# Fitting a minibinder to a DNA-entry nuclease

The binder covers a surface built around one helix of a DNA-entry nuclease from an Actinomycetes bacterium. Glycines and serines lie along that helix, together with an exposed isoleucine and several positively charged side chains, and residues from both ends of the target chain sit alongside.

Target sequence: MGLSKTRYPAVRRHWEAAIANGWPRVLTVHRAGAERRRSMLLAGMPTRPGMDRDEYPMAMARTSVKADVAYVDSGQNRGAGSVQGIKLRRYCSGQRFKIVWY

Starting binder, a helical design of 83 residues: SRRFDELLDILGSAIGKSEQRIDERGGKNAEAVRERVAEEAAADIRELLDEPQAEEAIALIRDFLRDPDADIEALVDKLEAIV

Structure prediction before any mutation:
């Protein structure tokens, strides 16, 4: 799945750092329970003005509640989230993908 | 296609900018924010696509941003048909 490195540089910094710390580069879609996984992970983490709490792997692409979390610019995070929803819209649970920055 | 992927990135950026800027303003001036974001997206789309297809995609995206109940799957299908 391709994402723009020029439109989403803060998201790229977070996810590449997470991968460098041992989180998987190749992800598997797991849609069931995704909203609960995000809610449980972020429940104890405060929001910050102008920032969103970004997850890697994203909640629809992991089975665990645990993920790498960082504060990321809200505009970039919401833009990247919308693009992910669009580009992955036809992926079924069990299908694999990776992020490619272009 | 590469152009379709880039068009989807422009759309995603427009959605994200609209949401973030409206939220910064506490929901105020939402219509003006959506129109300004649509103008920014239009400039990017005109650089990406040739004139007939560019204006068609711009109109679809502008209408989508204006309508809070709009169907993104229907929009994406229409955009795919253009490119």
């Amino acid at each position: 799945m391709g994402l723009s490195k020029t439109r989403y540089p803060a998201v790229r910094r977070h996810w590449e750092a997470a991968i460098a710390n041992g989180w998987p580069r190749v992800l598997t879609v797991h849609r069931a329970g995704a909203e609960r996984r995000r809610s449980m992970l972020l429940a104890g983490m405060p929001t910050r003005p102008g920032m969103d709490r970004d997850e890697y792997p994203m909640a629809m692409a992991r089975t665990s509640v645990k993920a790498d979390v960082a504060y990321v610019d809200s505009g970039q995070n919401r833009g990247a989230g919308s693009v992910q929803g669009i580009k992955l819209r036809r992926y079924c649970s069990g299908q694999r993908f990776k992020i490619v920055w272009y | 296609s590469r152009r379709f992927d880039e068009l989807l990135d422009i759309l995603g950026s427009a959605i994200g900018k609209s949401e973030q800027r409206i939220d910064e303003r506490g929901g105020k001036n939402a219509e003006a924010v959506r129109e300004r974001v649509a103008e920014e997206a239009a400039a990017d789309i005109r650089e990406l696509l040739d004139e007939p297809q560019a204006e068609e995609a711009i109109a679809l995206i502008r209408d989508f941003l204006r309508d809070p109940d709009a169907d993104i799957e229907a929009l994406v299908d229409k955009l795919e048909a253009i490119v």

Every structure and outcome here is a computed prediction, untested by experiment. Each variant is made from the parent, meaning the best design so far, and is compared with it. Replacements are always in the binder.

## Helix 1 along the target

Problem: Binder Phe4, early in helix 1, has no steady contact with the target. What does adding a hydroxyl with Phe4Tyr do?

Solution: The variant comes out far behind in the prediction and cannot be placed reliably on the target. The interface contacts do not explain why.

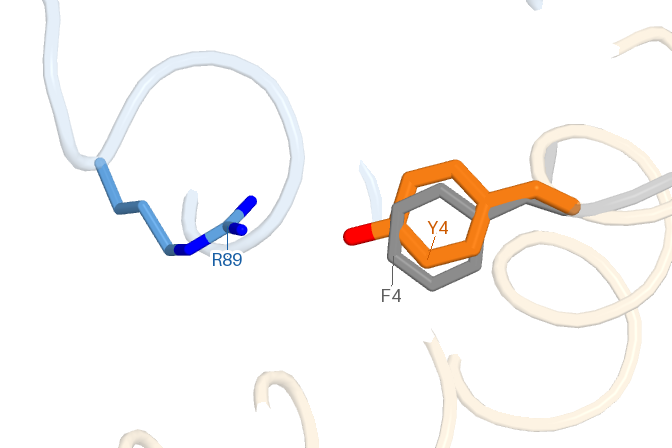
Phe4Tyr is laid onto the parent's pose with target Arg89, the old side chain in gray, the new in orange and the target in blue. Here and below, any dashes link polar atoms that lie close in one sampled model; only those that persist from model to model count as bonds in the text.

Problem: Binder Leu8 rests against target Ile86 and Lys87. How does its isomer fare in Leu8Ile?

Solution: It falls far behind, with no dependable binding arrangement predicted. Isoleucine is similarly greasy but branches closer to the backbone, which may suit the helix or its packing less well.

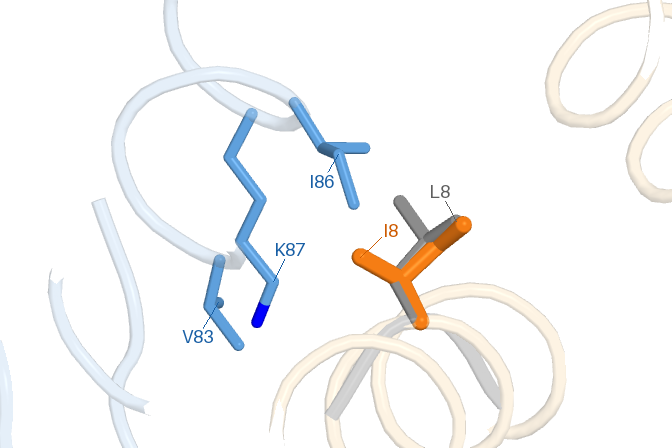
Leu8Ile is overlaid on the parent's pose beside target Val83, Ile86 and Lys87.

Problem: Farther along helix 1, Ile15 lies against target Ser82. What follows when Ile15Val removes one carbon?

Solution: The prediction puts this variant far behind and leaves its placement uncertain. Shorter reach toward Ser82 may contribute, though so small a contact hardly explains the whole effect.

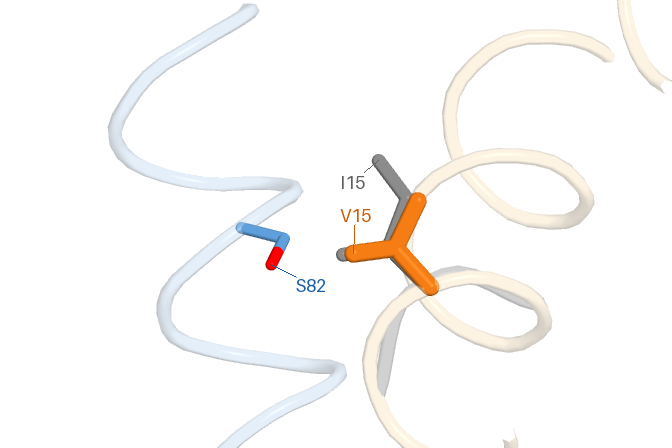
Ile15Val appears on the parent's pose with target Ser82.

Problem: Binder Asp9 forms a salt bridge with target Lys87 and hydrogen bonds with Tyr8 and Tyr102. What does reversing its charge with Asp9Arg do?

Solution: The variant lands far behind, without a reliable predicted complex. A long positive side chain probably disrupts these bonds and is repelled by target Lys87 and Arg7.

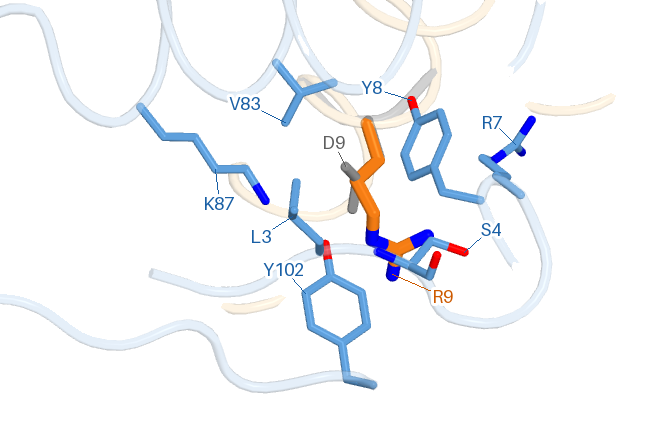
Asp9Arg is laid onto the parent's pose among target Arg7, Tyr8, Lys87 and Tyr102.

Problem: Binder Gly16 only grazes target Gly75, Arg78 and Gly79. How does a large ring fare here, in Gly16Trp?

Solution: It comes out far behind, and the prediction finds no convincing placement. The two helices likely approach too closely for tryptophan, so sparse contact need not mean spare room.

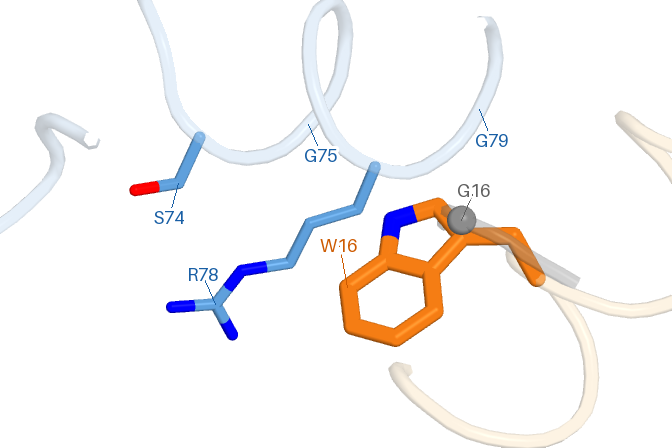
Gly16Trp is shown with target Ser74, Gly75, Arg78 and Gly79.

Problem: Late in helix 1, Asp23 makes a salt bridge with target Arg78. What happens when Asp23Glu lengthens it by one carbon?

Solution: This variant comes out far ahead in the prediction and becomes the parent. The salt bridge persists and binder Gln20 gains a hydrogen bond to target Ser74, while binder Glu73 stops packing against target Arg89. The extra reach may let the charges pair while nearby residues settle more comfortably.

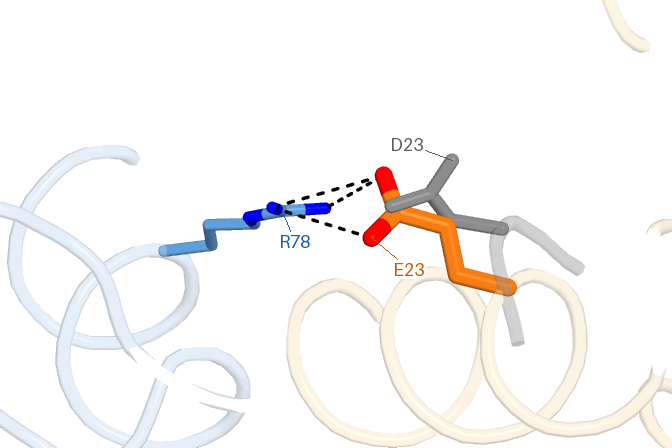
Asp23Glu is shown with target Arg78.

Problem: Binder Gln20 now hydrogen-bonds to target Asp73 and Ser74 and lies over Gly75. What does Gln20Tyr bring?

Solution: The design drops far behind in the prediction. Tyrosine leans on target Ser74, Gly75 and Arg78 but makes neither hydrogen bond. Distant contacts change too: binder Asp9 gains a salt bridge to target Arg7 but loses its backbone bond to Tyr8. Ring packing seems a poor substitute for the amide's bonds.

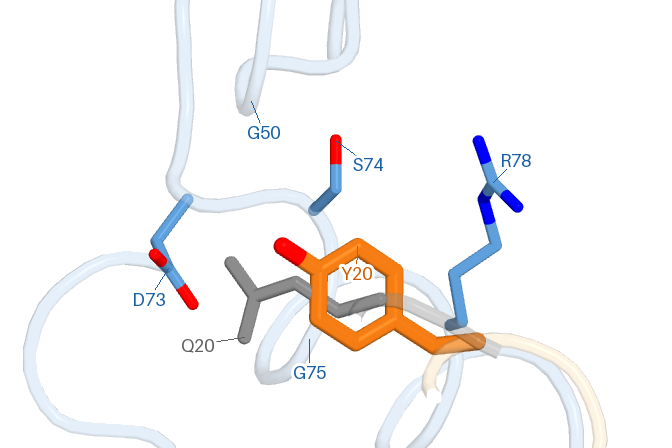
Gln20Tyr is shown with target Gly50, Asp73, Ser74, Gly75 and Arg78.

## Around target Ile86 and the polar patches

Problem: Leu11 in binder helix 1 just brushes target Ile86. What comes of removing its side chain with Leu11Gly?

Solution: The variant trails far behind, with no trustworthy predicted placement. Glycine probably loosens the helix and removes packing within the binder itself.

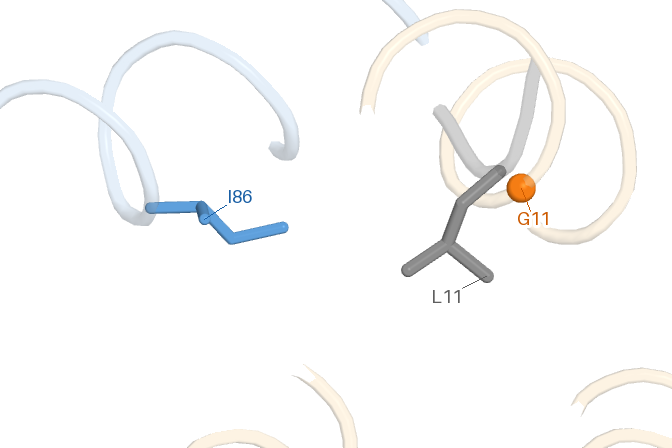
Leu11Gly is overlaid on the parent's pose near target Ile86.

Problem: Binder Leu8 still sits against target Ile86 and Lys87. How does the polar replacement Leu8Gln compare?

Solution: It ends far behind in the prediction. The binder shifts, Gln8 makes a backbone hydrogen bond with target Ser82, and binder Asp9 loses its salt bridge to target Lys87. Leucine's nonpolar packing may help hold helix 1 in register.

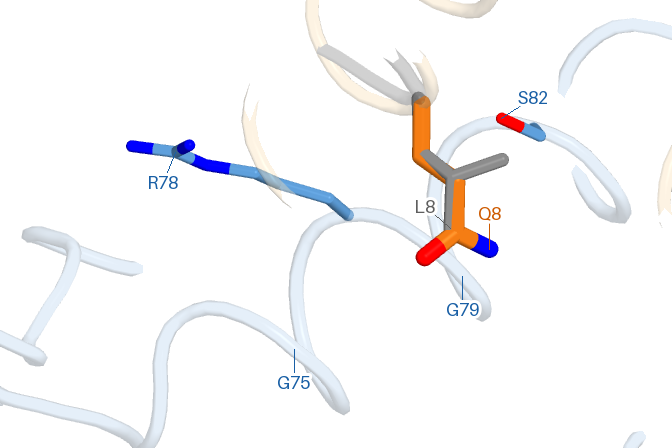
Leu8Gln is shown with target Gly75, Arg78, Gly79 and Ser82, the parent laid onto the new pose.

Problem: Binder Glu6 touches target Tyr102, and binder Asp9 bonds with Ser4, Tyr8, Lys87 and Tyr102. Binder Ile10 grazes target Arg7, while Val76 in helix 4 meets target Ile86. What does Glu6Ser/Asp9Val/Ile10Trp/Val76Arg do?

Solution: The prediction leaves it far behind, with its position unresolved. Losing the aspartate's polar network is a plausible cause, but the four effects cannot be separated.

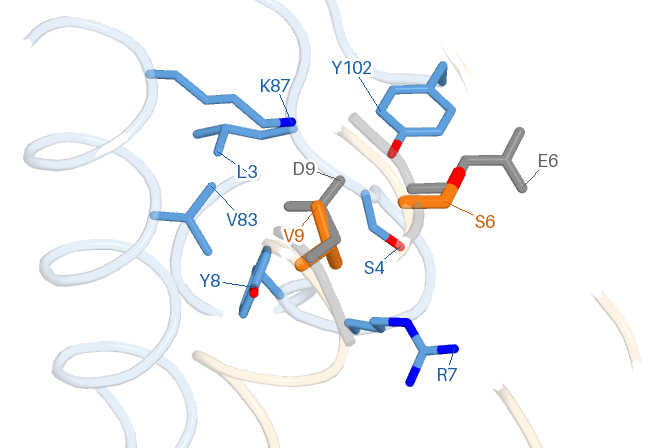
Asp9Val and Glu6Ser appear on the parent's pose with target Ser4, Tyr8, Lys87 and Tyr102.

Problem: Binder Gln20 reaches target Asp73, Ser74 and Gly75. How does a shorter polar side chain fare, in Gln20Thr?

Solution: It comes out far behind in the prediction. Threonine touches target Arg31 instead, suggesting that polarity without glutamine's reach cannot maintain the original bonds.

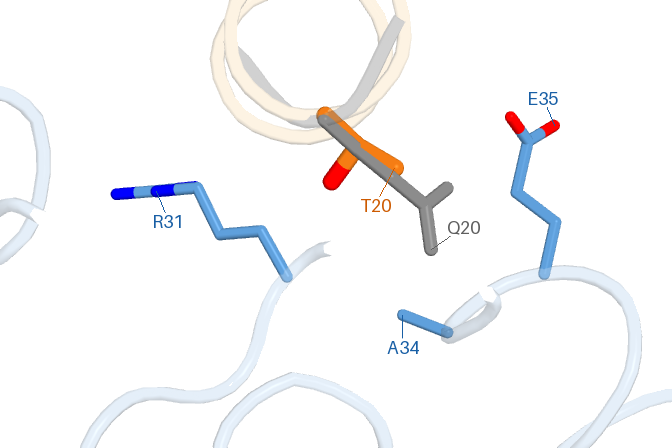
Gln20Thr is shown with target Arg31, Ala34 and Glu35, the parent laid onto the new pose.

Problem: Binder Asp9 links target Ser4, Tyr8, Lys87 and Tyr102. What is the effect of Asp9Pro?

Solution: The variant finishes far behind, and no reliable complex is predicted. Proline lacks the carboxylate and a backbone NH, so it probably disturbs both the polar network and helix 1.

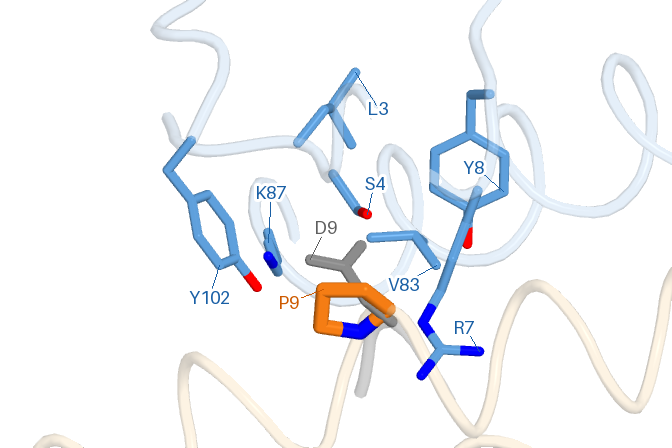
Asp9Pro is laid onto the parent's pose among target Ser4, Tyr8, Lys87 and Tyr102.

## Helix 4 and the target's arginines

Problem: Val76 in binder helix 4 rests on target Ile86. What happens when Val76Ala trims it?

Solution: The variant comes out ahead in the prediction, and Ala76 joins Glu23 in the parent. Alanine still touches Ile86. Binder Glu73 regains its packing against target Arg89, binder Gln20 bonds to the backbone of target Gly50, and binder Asp5 takes over the Lys87 salt bridge from Asp9. The smaller side chain may let helix 4 settle closer.

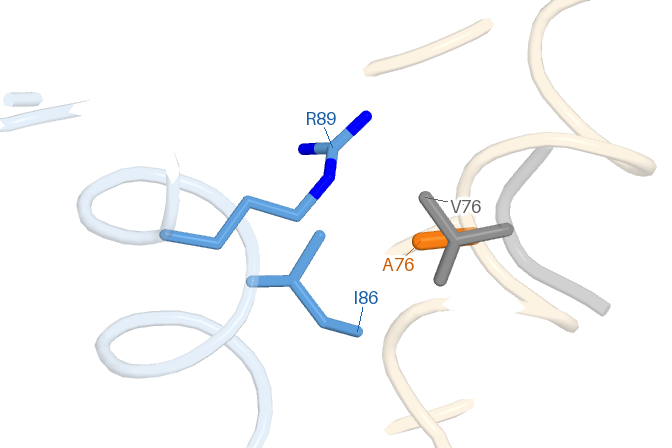
Val76Ala is shown with target Ile86 and Arg89.

Problem: Glu19 in binder helix 1 lies along target Arg78 and forms a salt bridge with it. What does the uncharged replacement Glu19Gln do?

Solution: It comes out about level in the prediction, so the parent stays. Glutamine keeps the packing without the salt bridge, suggesting that this charge is dispensable.

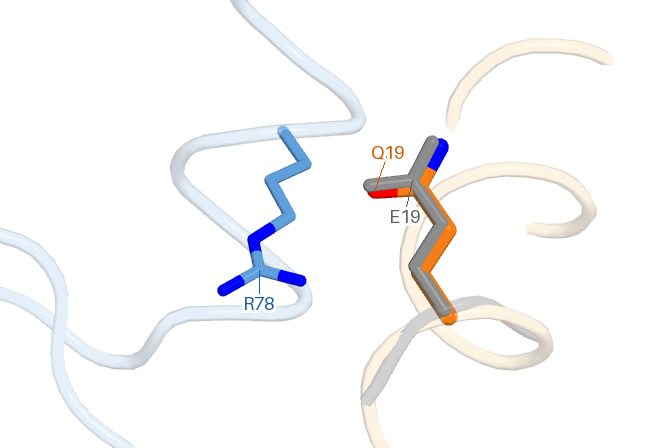
Glu19Gln is shown with target Arg78.

Problem: Glu19Asp keeps the charge facing target Arg78 but shortens the side chain. How does that compare?

Solution: The variant falls far behind, with no secure placement predicted. Taken with the glutamine result, this suggests that the length to lie along Arg78 matters more than charge.

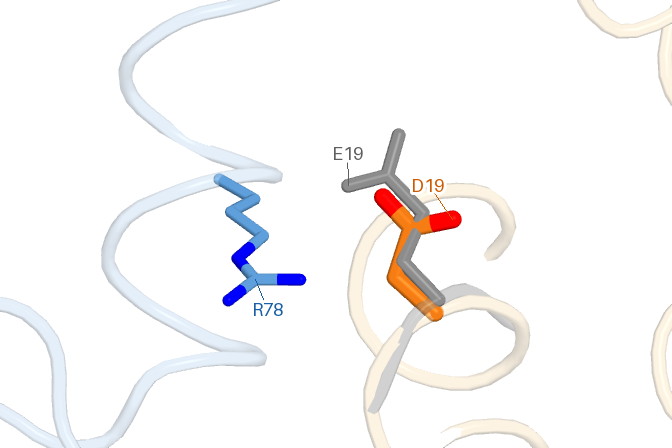
Glu19Asp is overlaid on the parent's pose with target Arg78.

Problem: Binder Leu8 meets target Ile86 and Lys87, while binder Ile15, Glu23 and Glu73 meet target Ser82, Arg78 and Arg89, respectively. What follows from Leu8Lys/Ile15Val/Glu23Ala/Glu73Arg?

Solution: The prediction places it far behind. Lys8, Val15 and Arg73 keep their predecessors' contacts, but Ala23 loses the salt bridge and binder Gln20 loses its bond to target Gly50. Those losses and the added positive charge near a basic surface may all contribute.

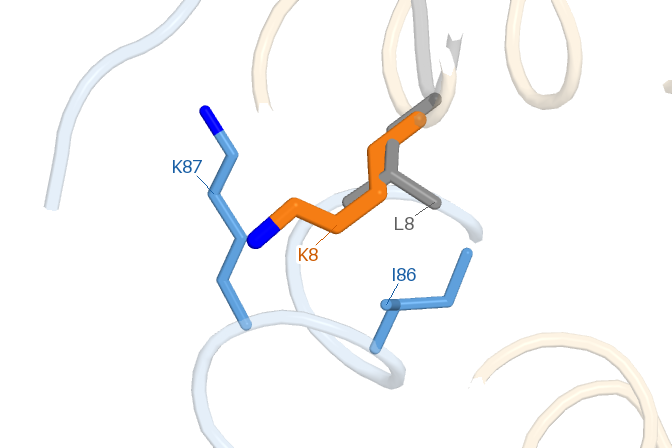
Leu8Lys is shown with target Ile86 and Lys87.

Problem: Binder Glu19 pairs with target Arg78, and binder Glu73 leans on target Arg89. Ala32 and Arg36 in binder helix 2 have no steady target contact. How does Glu19Gln/Ala32Asp/Arg36Glu/Glu73Phe fare?

Solution: It moves ahead in the prediction, and all four replacements enter the parent. Gln19 lies along Arg78 and hydrogen-bonds to it. Phe73 covers target Gly85, Ile86 and Arg89, with a backbone hydrogen bond to Arg89. Broader nonpolar packing may help, as may helix 2's added negative charge, but this variant cannot apportion the credit.

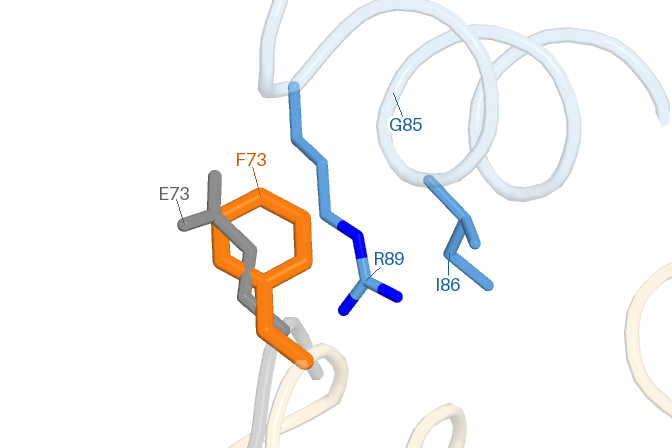
Glu73Phe is shown with target Gly85, Ile86 and Arg89.

Problem: Binder Phe73 spans target Gly85, Ile86 and Arg89. What changes with Phe73Leu, nonpolar but smaller?

Solution: The variant comes out behind in the prediction. Leucine still touches Ile86 and Arg89 but loses Gly85 and the backbone bond. A flat ring probably covers the surface over that glycine more fully.

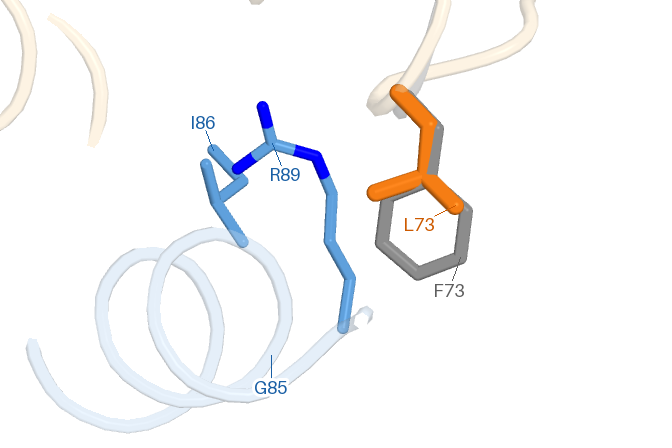
Phe73Leu is shown with target Gly85, Ile86 and Arg89.

## The whole interface

The best design carries Glu19Gln/Asp23Glu/Ala32Asp/Arg36Glu/Glu73Phe/Val76Ala and comes out far ahead of the start in the prediction.

Final sequence: SRRFDELLDILGSAIGKSQQRIEERGGKNAEDVREEVAEEAAADIRELLDEPQAEEAIALIRDFLRDPDADIFALADKLEAIV

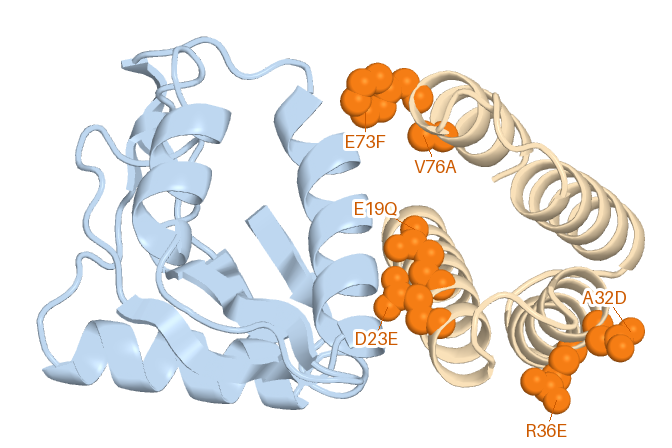
The final complex shows the target in pale blue, the binder in pale orange and the side chains that differ from the start as orange spheres.

The predictions favor a binder that surrounds target Ile86 with nonpolar side chains of particular shapes: leucines at 8 and 11, a broad phenylalanine at 73 and a small alanine at 76. Along the target helix, they favor keeping binder Ile15 and Gly16, and they prefer Phe4 to tyrosine for reasons the contacts do not reveal.

At the polar positions, reach appears to count as well as charge. The predictions favor aspartate at 9 for target Ser4, Tyr8 and Tyr102, and glutamine at 20 for target Gly50, Asp73 and Ser74. Target Arg78 is best served by glutamate at 23, with glutamate or glutamine at 19. They disfavor shortening the side chains at 19, 20 and 23, placing rings at 16 or 20, introducing proline at 9 or glycine at 11, and, most clearly at 9, bringing positive charge toward this basic surface.